# A nanobody against a Holliday junction resolvase

The starting design is a nanobody that rests all three of its CDR loops on a Holliday junction resolvase, or possibly one domain of that protein. All structures and binding effects here come from computer modelling, with nothing measured experimentally.

Target: MNEYEFPNELEVDVERPAKEFAKKRGWFVVKLMRCDIDSMPDDLFHRRGVTMYIEFKRPGEQPSKKQRSRHRELRAHGIPVHVCDNLDTAYDLLA

Starting nanobody: QVQLQESGGGLVQAGGSLRLSCAASERTSLYAFMGWFRQAPGREREFLAQIVTRSGRTYYAESVKDRTTISRDNAKNTVYLEMNNLNADDTGIYFCAAYSYNSRNNEDYVDYWGQGTQVTVSS

Numbering runs sequentially along each chain rather than by an antibody scheme.

The nanobody's CDR1 and CDR3 meet a target strand formed by Val81, His82 and Val83, making backbone hydrogen bonds to it. CDR1 also covers the target's Gly78–Pro80 loop, while CDR3 extends to its Gln62, Pro63 and Asp85 and to the helix bearing Arg68 and Arg75. CDR2 lies against another target helix, at Asp92 and Leu93.

Each round mutates the working design, the best nanobody so far, and is compared with it.

## CDR3 and its neighbouring loops

Round 1: What does S100Y+Y101R do in CDR3?

Prediction: The variant ranks far worse and is dropped. Ser100 hydrogen-bonds to the target's Arg75 and strand backbone, while Tyr101 packs against its Gln62, Pro63, Val83 and Asp85. The variant has no reliable pose, so crowding at 100 and loss of the ring at 101 are both only possible causes.

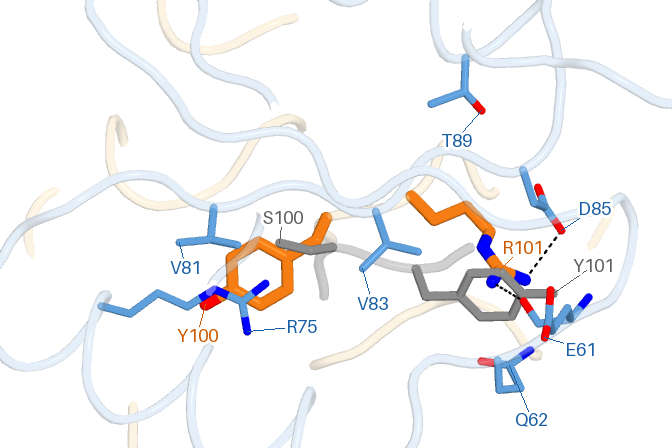
S100Y+Y101R near the target's Gln62, Arg75, Val83 and Asp85, with old side chains gray, new ones orange and target residues blue. The close-ups each come from a single predicted structure, whose polar contacts are dashed; the discussion ignores those that don't recur across predictions.

Round 2: How does Y31L+R54I fare, changing CDR1 and CDR2 together?

Prediction: It ranks better and becomes the working design. Tyr31 only grazed the target's Arg75 and His82, whereas Leu31 packs against Arg75. Ile54 keeps the contact with the target's Leu93, giving up Trp27 and a hydrogen bond but removing a positive charge near its Arg47. The binder's Ala32 also gains contact with Leu93. Better nonpolar packing and less repulsion may both help, though neither mutation is tested alone.

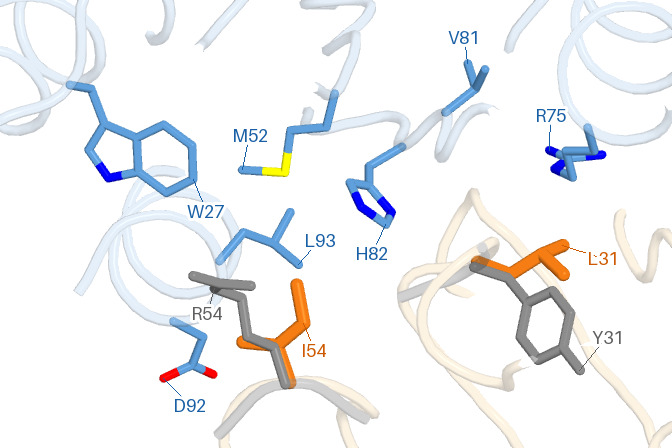
Y31L+R54I with the target's Trp27, Arg75, His82 and Leu93.

Round 3: What follows from Y101L+Y112N in CDR3?

Prediction: Predicted affinity decreases sharply, and both tyrosines stay. Tyr101 hydrogen-bonds to the target's Asp85, which a leucine side chain cannot do. Tyr112 lies against the target's Arg72 and Arg75, a span that asparagine is probably too short to cover. No dependable pose emerges to show which loss matters more.

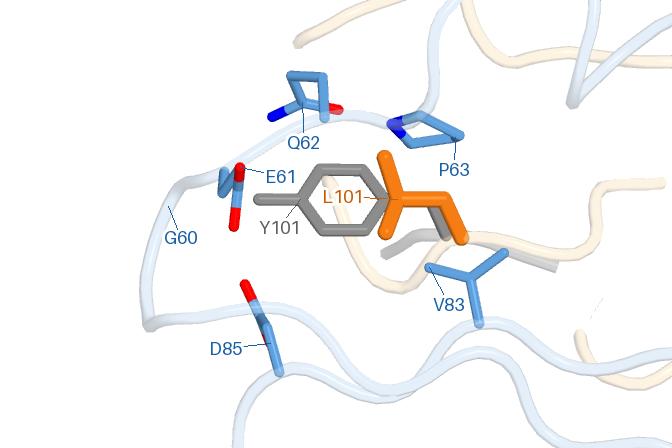
Y101L beside the target's Gln62, Pro63, Val83 and Asp85.

Round 4: And S100A+Y109T, in the same loop?

Prediction: This pair ranks better and is carried forward. Ala100 gives up serine's hydrogen bonds to the target's Arg75 and Val81, but keeps the backbone pairing with Val83 and now packs against that residue as well as His82. Thr109 touches the target's Gln62, as tyrosine did. The binder's Asp111 loses its salt bridge to Arg75, and Tyr112 its hydrogen bond, so the contacts do not readily explain the gain.

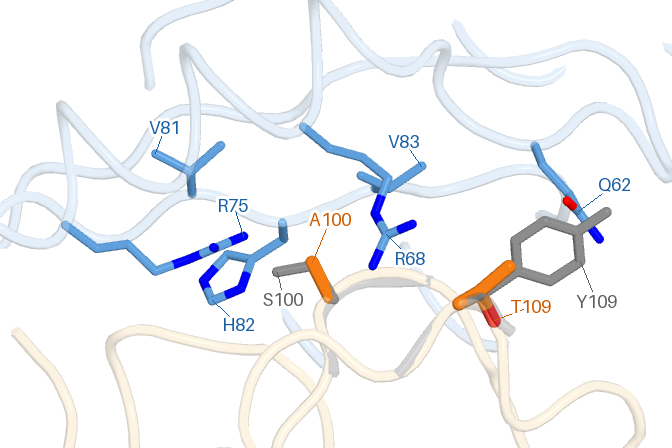
S100A+Y109T with the target's Gln62, Arg75, His82 and Val83.

## The target's strand and its surroundings

Round 5: What happens with A32P+A100G, in CDR1 and CDR3?

Prediction: The design ranks much worse, with no credible pose, and both alanines remain. Their backbones hydrogen-bond to the target, Ala32 to His82 and Ala100 to Val83. Proline lacks an amide hydrogen and restricts the backbone, while glycine adds flexibility and removes a packing methyl group. Either could unsettle the fit along the strand.

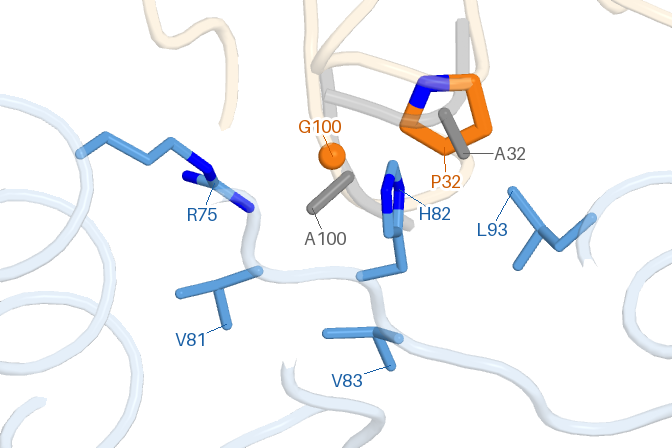
A32P+A100G along the target's Val81, His82 and Val83.

Round 6: How does R27P+A100L compare?

Prediction: It ranks far worse and is set aside. Arg27 in CDR1 hydrogen-bonds to the backbone of the target's Gly78, and proline has no donor to offer. Leucine may be too large for the place Ala100 fills against the strand. These are inferences, as the variant finds no convincing pose.

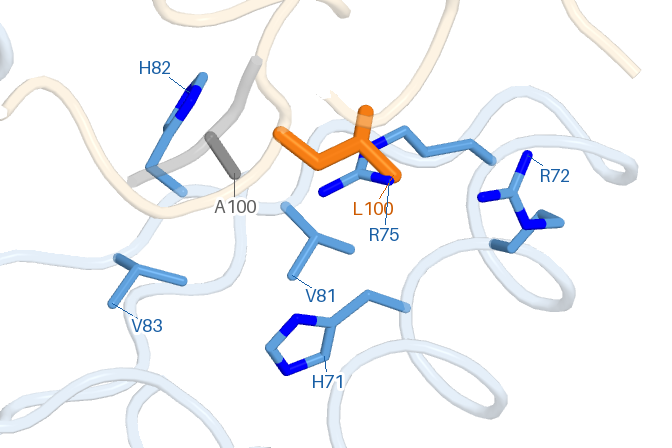
A100L laid onto the earlier design's pose, near the target's His71, Arg75 and Val81–Val83.

Round 7: What is the effect of V52R+V110E, in CDR2 and CDR3?

Prediction: A large decrease in predicted affinity rules out the pair. Val52 packs against the target's Asp92, and Val110 bonds through its backbone to the target's Arg68. Both new charges look complementary, yet no reliable pose results. Perhaps the longer side chains do not fit, or the valines help shape their loops.

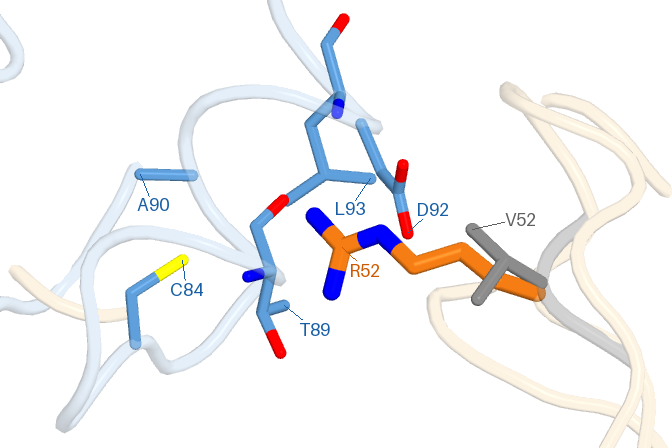
V52R laid onto the earlier design's pose, near the target's Thr89, Asp92 and Leu93.

Round 8: What about L30I alone, in CDR1?

Prediction: The variant ranks far worse, so Leu30 stays. Leucine nestles against the target's Arg75, Gly78, Ile79 and Pro80 while its backbone pairs with Val81. Isoleucine is the same size and similarly nonpolar, but branches closer to the backbone. The lack of a trustworthy pose suggests that this site is sensitive to shape.

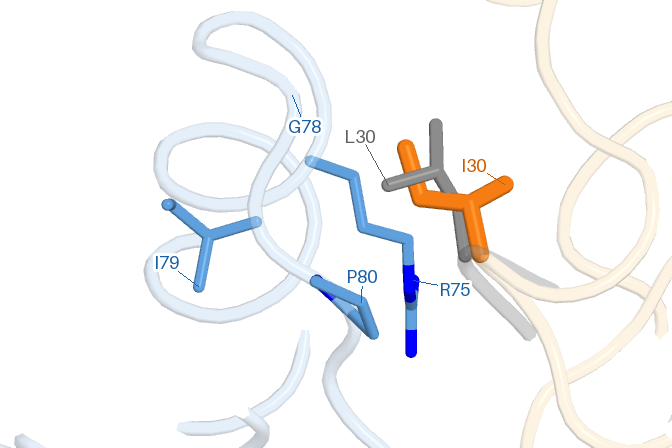
L30I against the target's Arg75, Gly78, Ile79 and Pro80.

Round 9: How does A100Y fare by itself?

Prediction: Predicted affinity decreases steeply, and alanine is retained. Ala100 sits against the target's His82 and Val83, close enough for backbone pairing, and tyrosine yields no dependable pose. There is probably no room for a ring, which would also fit round 1.

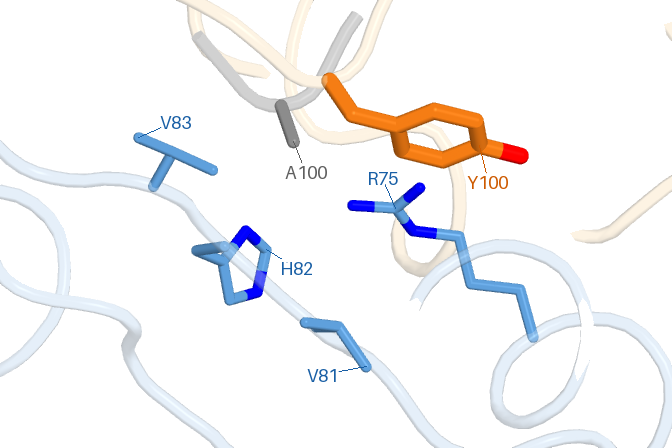
A100Y beside the target's Arg75, Val81, His82 and Val83.

## CDR2 and the helix at Asp92

Round 10: What comes of S55R+T109V, in CDR2 and CDR3?

Prediction: It ranks far worse and is not kept. Ser55 touches the target's Asp92, while Arg55 packs against both Asp92 and Ala95 and hydrogen-bonds to their backbones. Val109 preserves the contact with the target's Gln62. The contacts leave this drop unexplained, a reminder that added hydrogen bonds need not improve a design.

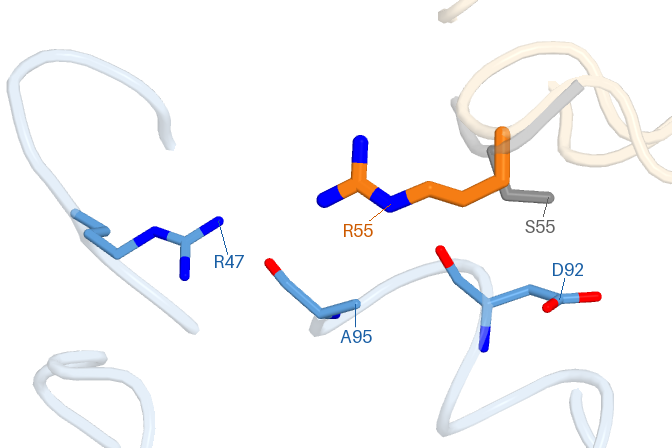
S55R with the target's Arg47, Asp92 and Ala95.

Round 11: How does CDR2 respond to I54F+R57K?

Prediction: The result ranks much worse, leaving the working design unchanged. Phe54 reaches the target's His82 as well as Leu93, but the binder's Ala32 loses its packing on both. Lys57 makes no lasting contact where arginine formed a salt bridge with the target's Asp92, and the binder's Val52 loses touch with Asp92 too. The ring may displace its neighbours, and lysine may be a poor substitute despite its matching charge.

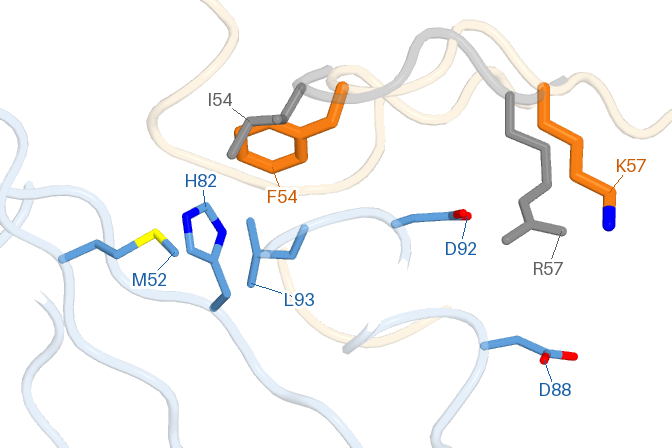
I54F+R57K near the target's His82, Asp88, Asp92 and Leu93.

## CDR1 and the loop at Gly78

Round 12: What does L30I+I54R do?

Prediction: Predicted affinity decreases greatly, and neither mutation is adopted. Ile54 packs on the target's Leu93, and restoring arginine could bring back the repulsion with its Arg47. However, L30I alone was enough to lose a reliable pose, as happens here, so little is learned about position 54.

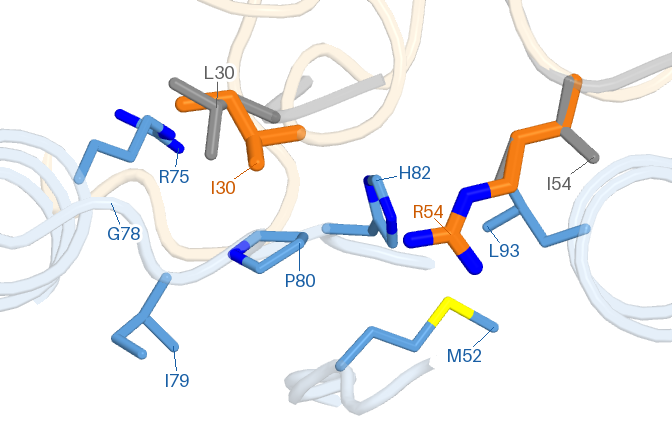
L30I+I54R laid onto the earlier design's pose, near the target's Gly78–Pro80, His82 and Leu93.

Round 13: Where does L30H+S55R rank?

Prediction: It ranks far worse and is discarded, with no convincing pose. Histidine puts a flat, polar ring where Leu30 fits against the target's Ile79 and Pro80. Arg55 replaces the small serine beside the target's Asp92, as in round 10, so either mutation could contribute.

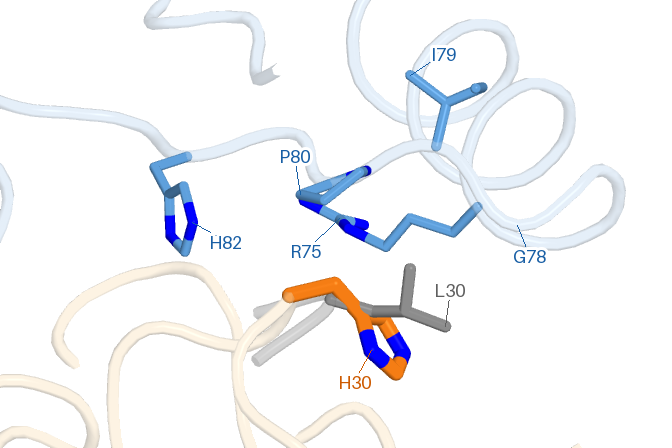
L30H beside the target's Arg75, Gly78, Ile79 and Pro80.

Round 14: What if CDR1 carries R27G+L30N?

Prediction: The ranking is much worse, and the original residues stay. Glycine removes the side chain that reaches toward the target's Gly78. Asparagine branches like leucine but is polar, which probably suits the target's Ile79 and Pro80 poorly. Without a credible pose, the two effects cannot be separated.

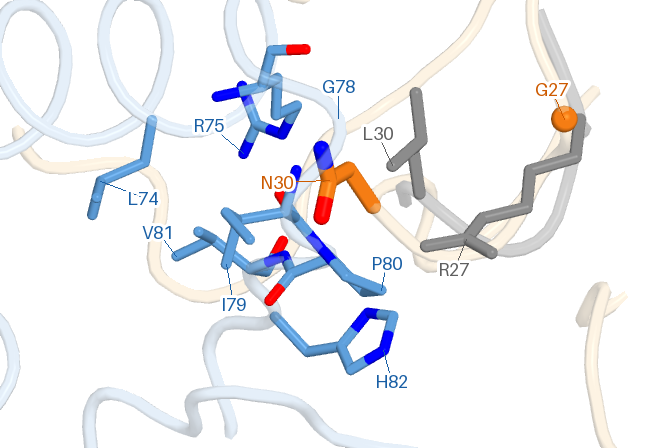
R27G+L30N laid onto the earlier design's pose, near the target's Arg75 and Gly78–Val81.

Round 15: How about L30F+Y112N?

Prediction: This pair brings a large decrease in predicted affinity and is dropped. Phenylalanine is nonpolar but broader and more rigid than Leu30, and may not fit the target's loop. Asn112 removes the ring lying on the target's Arg72 and Arg75. The pose is too uncertain to single out either.

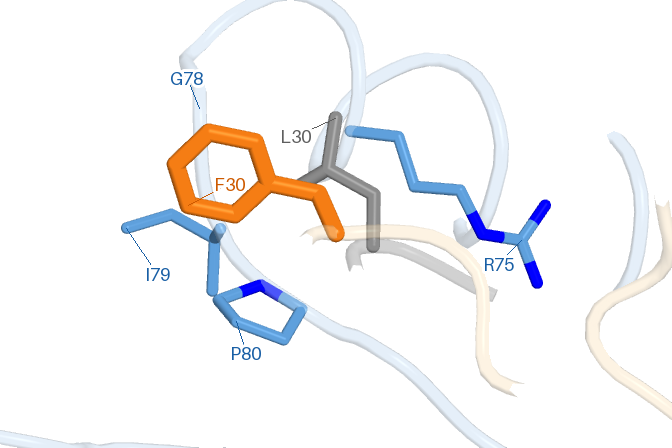
L30F against the target's Arg75, Gly78, Ile79 and Pro80.

## Side chains of CDR3 and CDR1

Round 16: What does Y101R do on its own?

Prediction: It ranks far worse, and Tyr101 remains. The tyrosine packs against the target's Glu61, Gln62, Pro63, Val83 and Asp85 and hydrogen-bonds to Asp85. Arginine might seem suited to those acidic residues, but gives no reliable pose. The site appears to need the ring and its hydroxyl more than a positive charge.

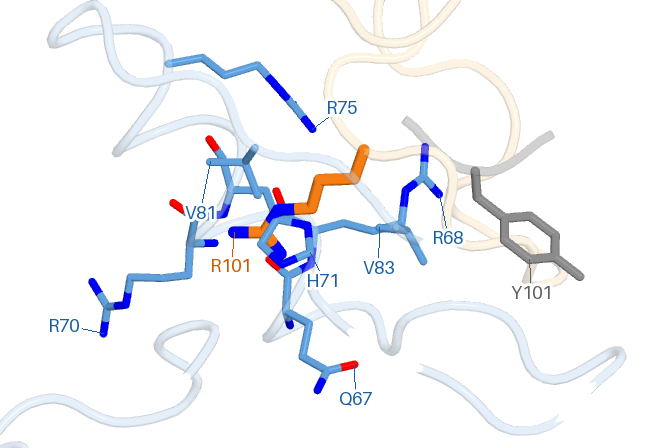
Y101R laid onto the earlier design's pose, near the target's Gln67, Arg68, His71 and Val83.

Round 17: What is the effect of T109L in CDR3?

Prediction: Predicted affinity increases, and the variant becomes the working design. Threonine touched only the target's Gln62, while leucine also packs against its Arg68 and bonds to it through the backbone. The binder's Asp111 regains its salt bridge to the target's Arg75, and Tyr112 its hydrogen bond, although Ala100 loses packing on Val83 and Tyr101 on Glu61. Leucine may seat CDR3 better along the arginine-rich helix than the shorter threonine or bulkier tyrosine.

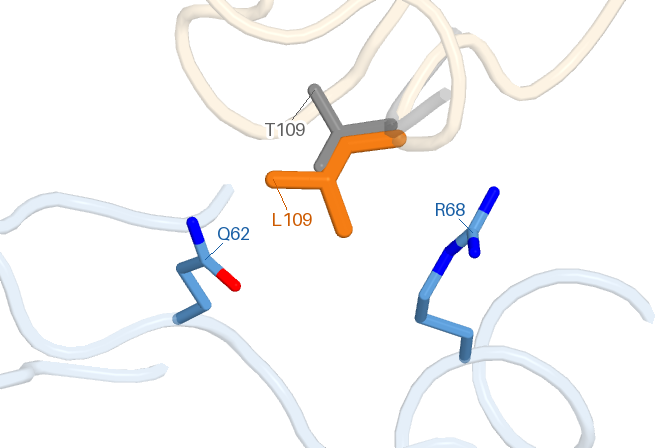
T109L with the target's Gln62 and Arg68.

Round 18: How does L31A fare in CDR1?

Prediction: The mutant ranks far worse, so leucine is kept. Leu31 packs against the target's Arg75, which alanine is probably too short to reach, and no dependable pose remains. Since the original tyrosine made little contact, fit seems to matter more than bulk.

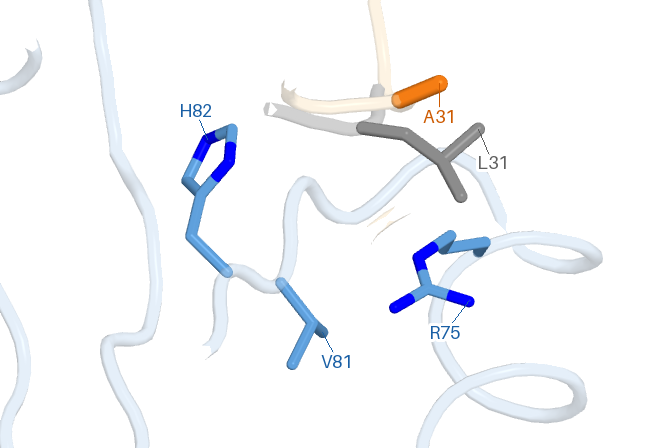
L31A near the target's Arg75, Val81 and His82.

Round 19: What happens with L30W?

Prediction: Predicted affinity decreases sharply, and the mutation is rejected. Leu30 now packs on the target's Gly78, Ile79 and Pro80, still pairing with the Val81 backbone. Tryptophan gives no credible pose, plausibly because its large ring prevents that close approach.

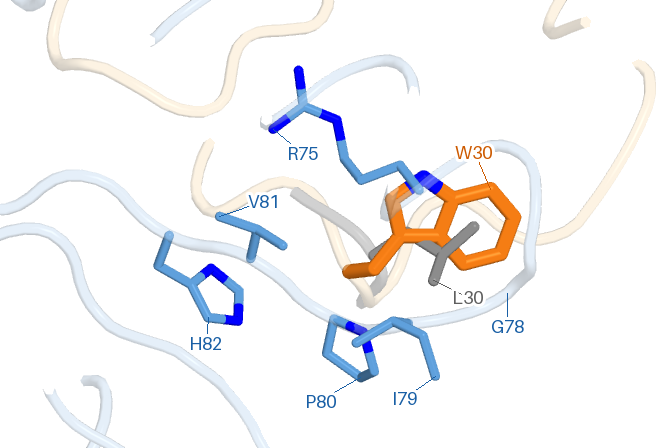
L30W beside the target's Gly78, Ile79, Pro80 and Val81.

## The resulting interface

The best design overall comes from round 17. It carries Y31L+R54I+S100A+Y109L, ranks far better than the start and has a confidently predicted interface.

Final nanobody: QVQLQESGGGLVQAGGSLRLSCAASERTSLLAFMGWFRQAPGREREFLAQIVTISGRTYYAESVKDRTTISRDNAKNTVYLEMNNLNADDTGIYFCAAYAYNSRNNEDLVDYWGQGTQVTVSS

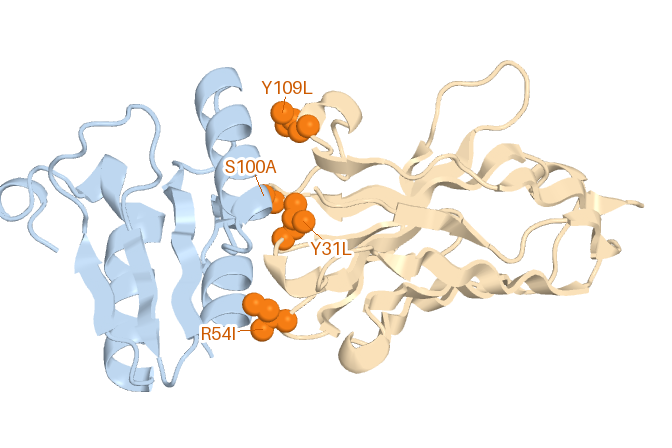
The final complex, with the target pale blue, the binder pale orange and side chains that differ from the start as orange spheres.

What does this target want from a binder?

The predictions favor close backbone contact with the target's Val81–Val83 strand, made by binder positions 30, 32 and 100. Leucine is preferred at 30, where even isoleucine ranks far worse. The best design has alanine at 32 and 100, with serine also workable at 100.

Around that core, they favor binder Tyr101 against the target's Pro63 and Asp85, Leu31 on its Arg75, and Leu109 across its Gln62 and Arg68. Other features are supported less directly. In CDR2, nonpolar Ile54 covers the target's Leu93 and Arg57 pairs with its Asp92. The binder's Arg27 bonds to the target's Gly78, while Asp111 and Tyr112 offer a negative charge and an aromatic ring to the arginine-rich helix.

The predictions argue against bulky rings at 30 or 100, shortening Leu31 to alanine, and trading Tyr101 for arginine. Proline or glycine at the strand contacts and new arginines at 52 or 55 also look risky, though they were tried only in pairs. Overall, the modelling favors side chains that fit the local shape over extra bulk or charge.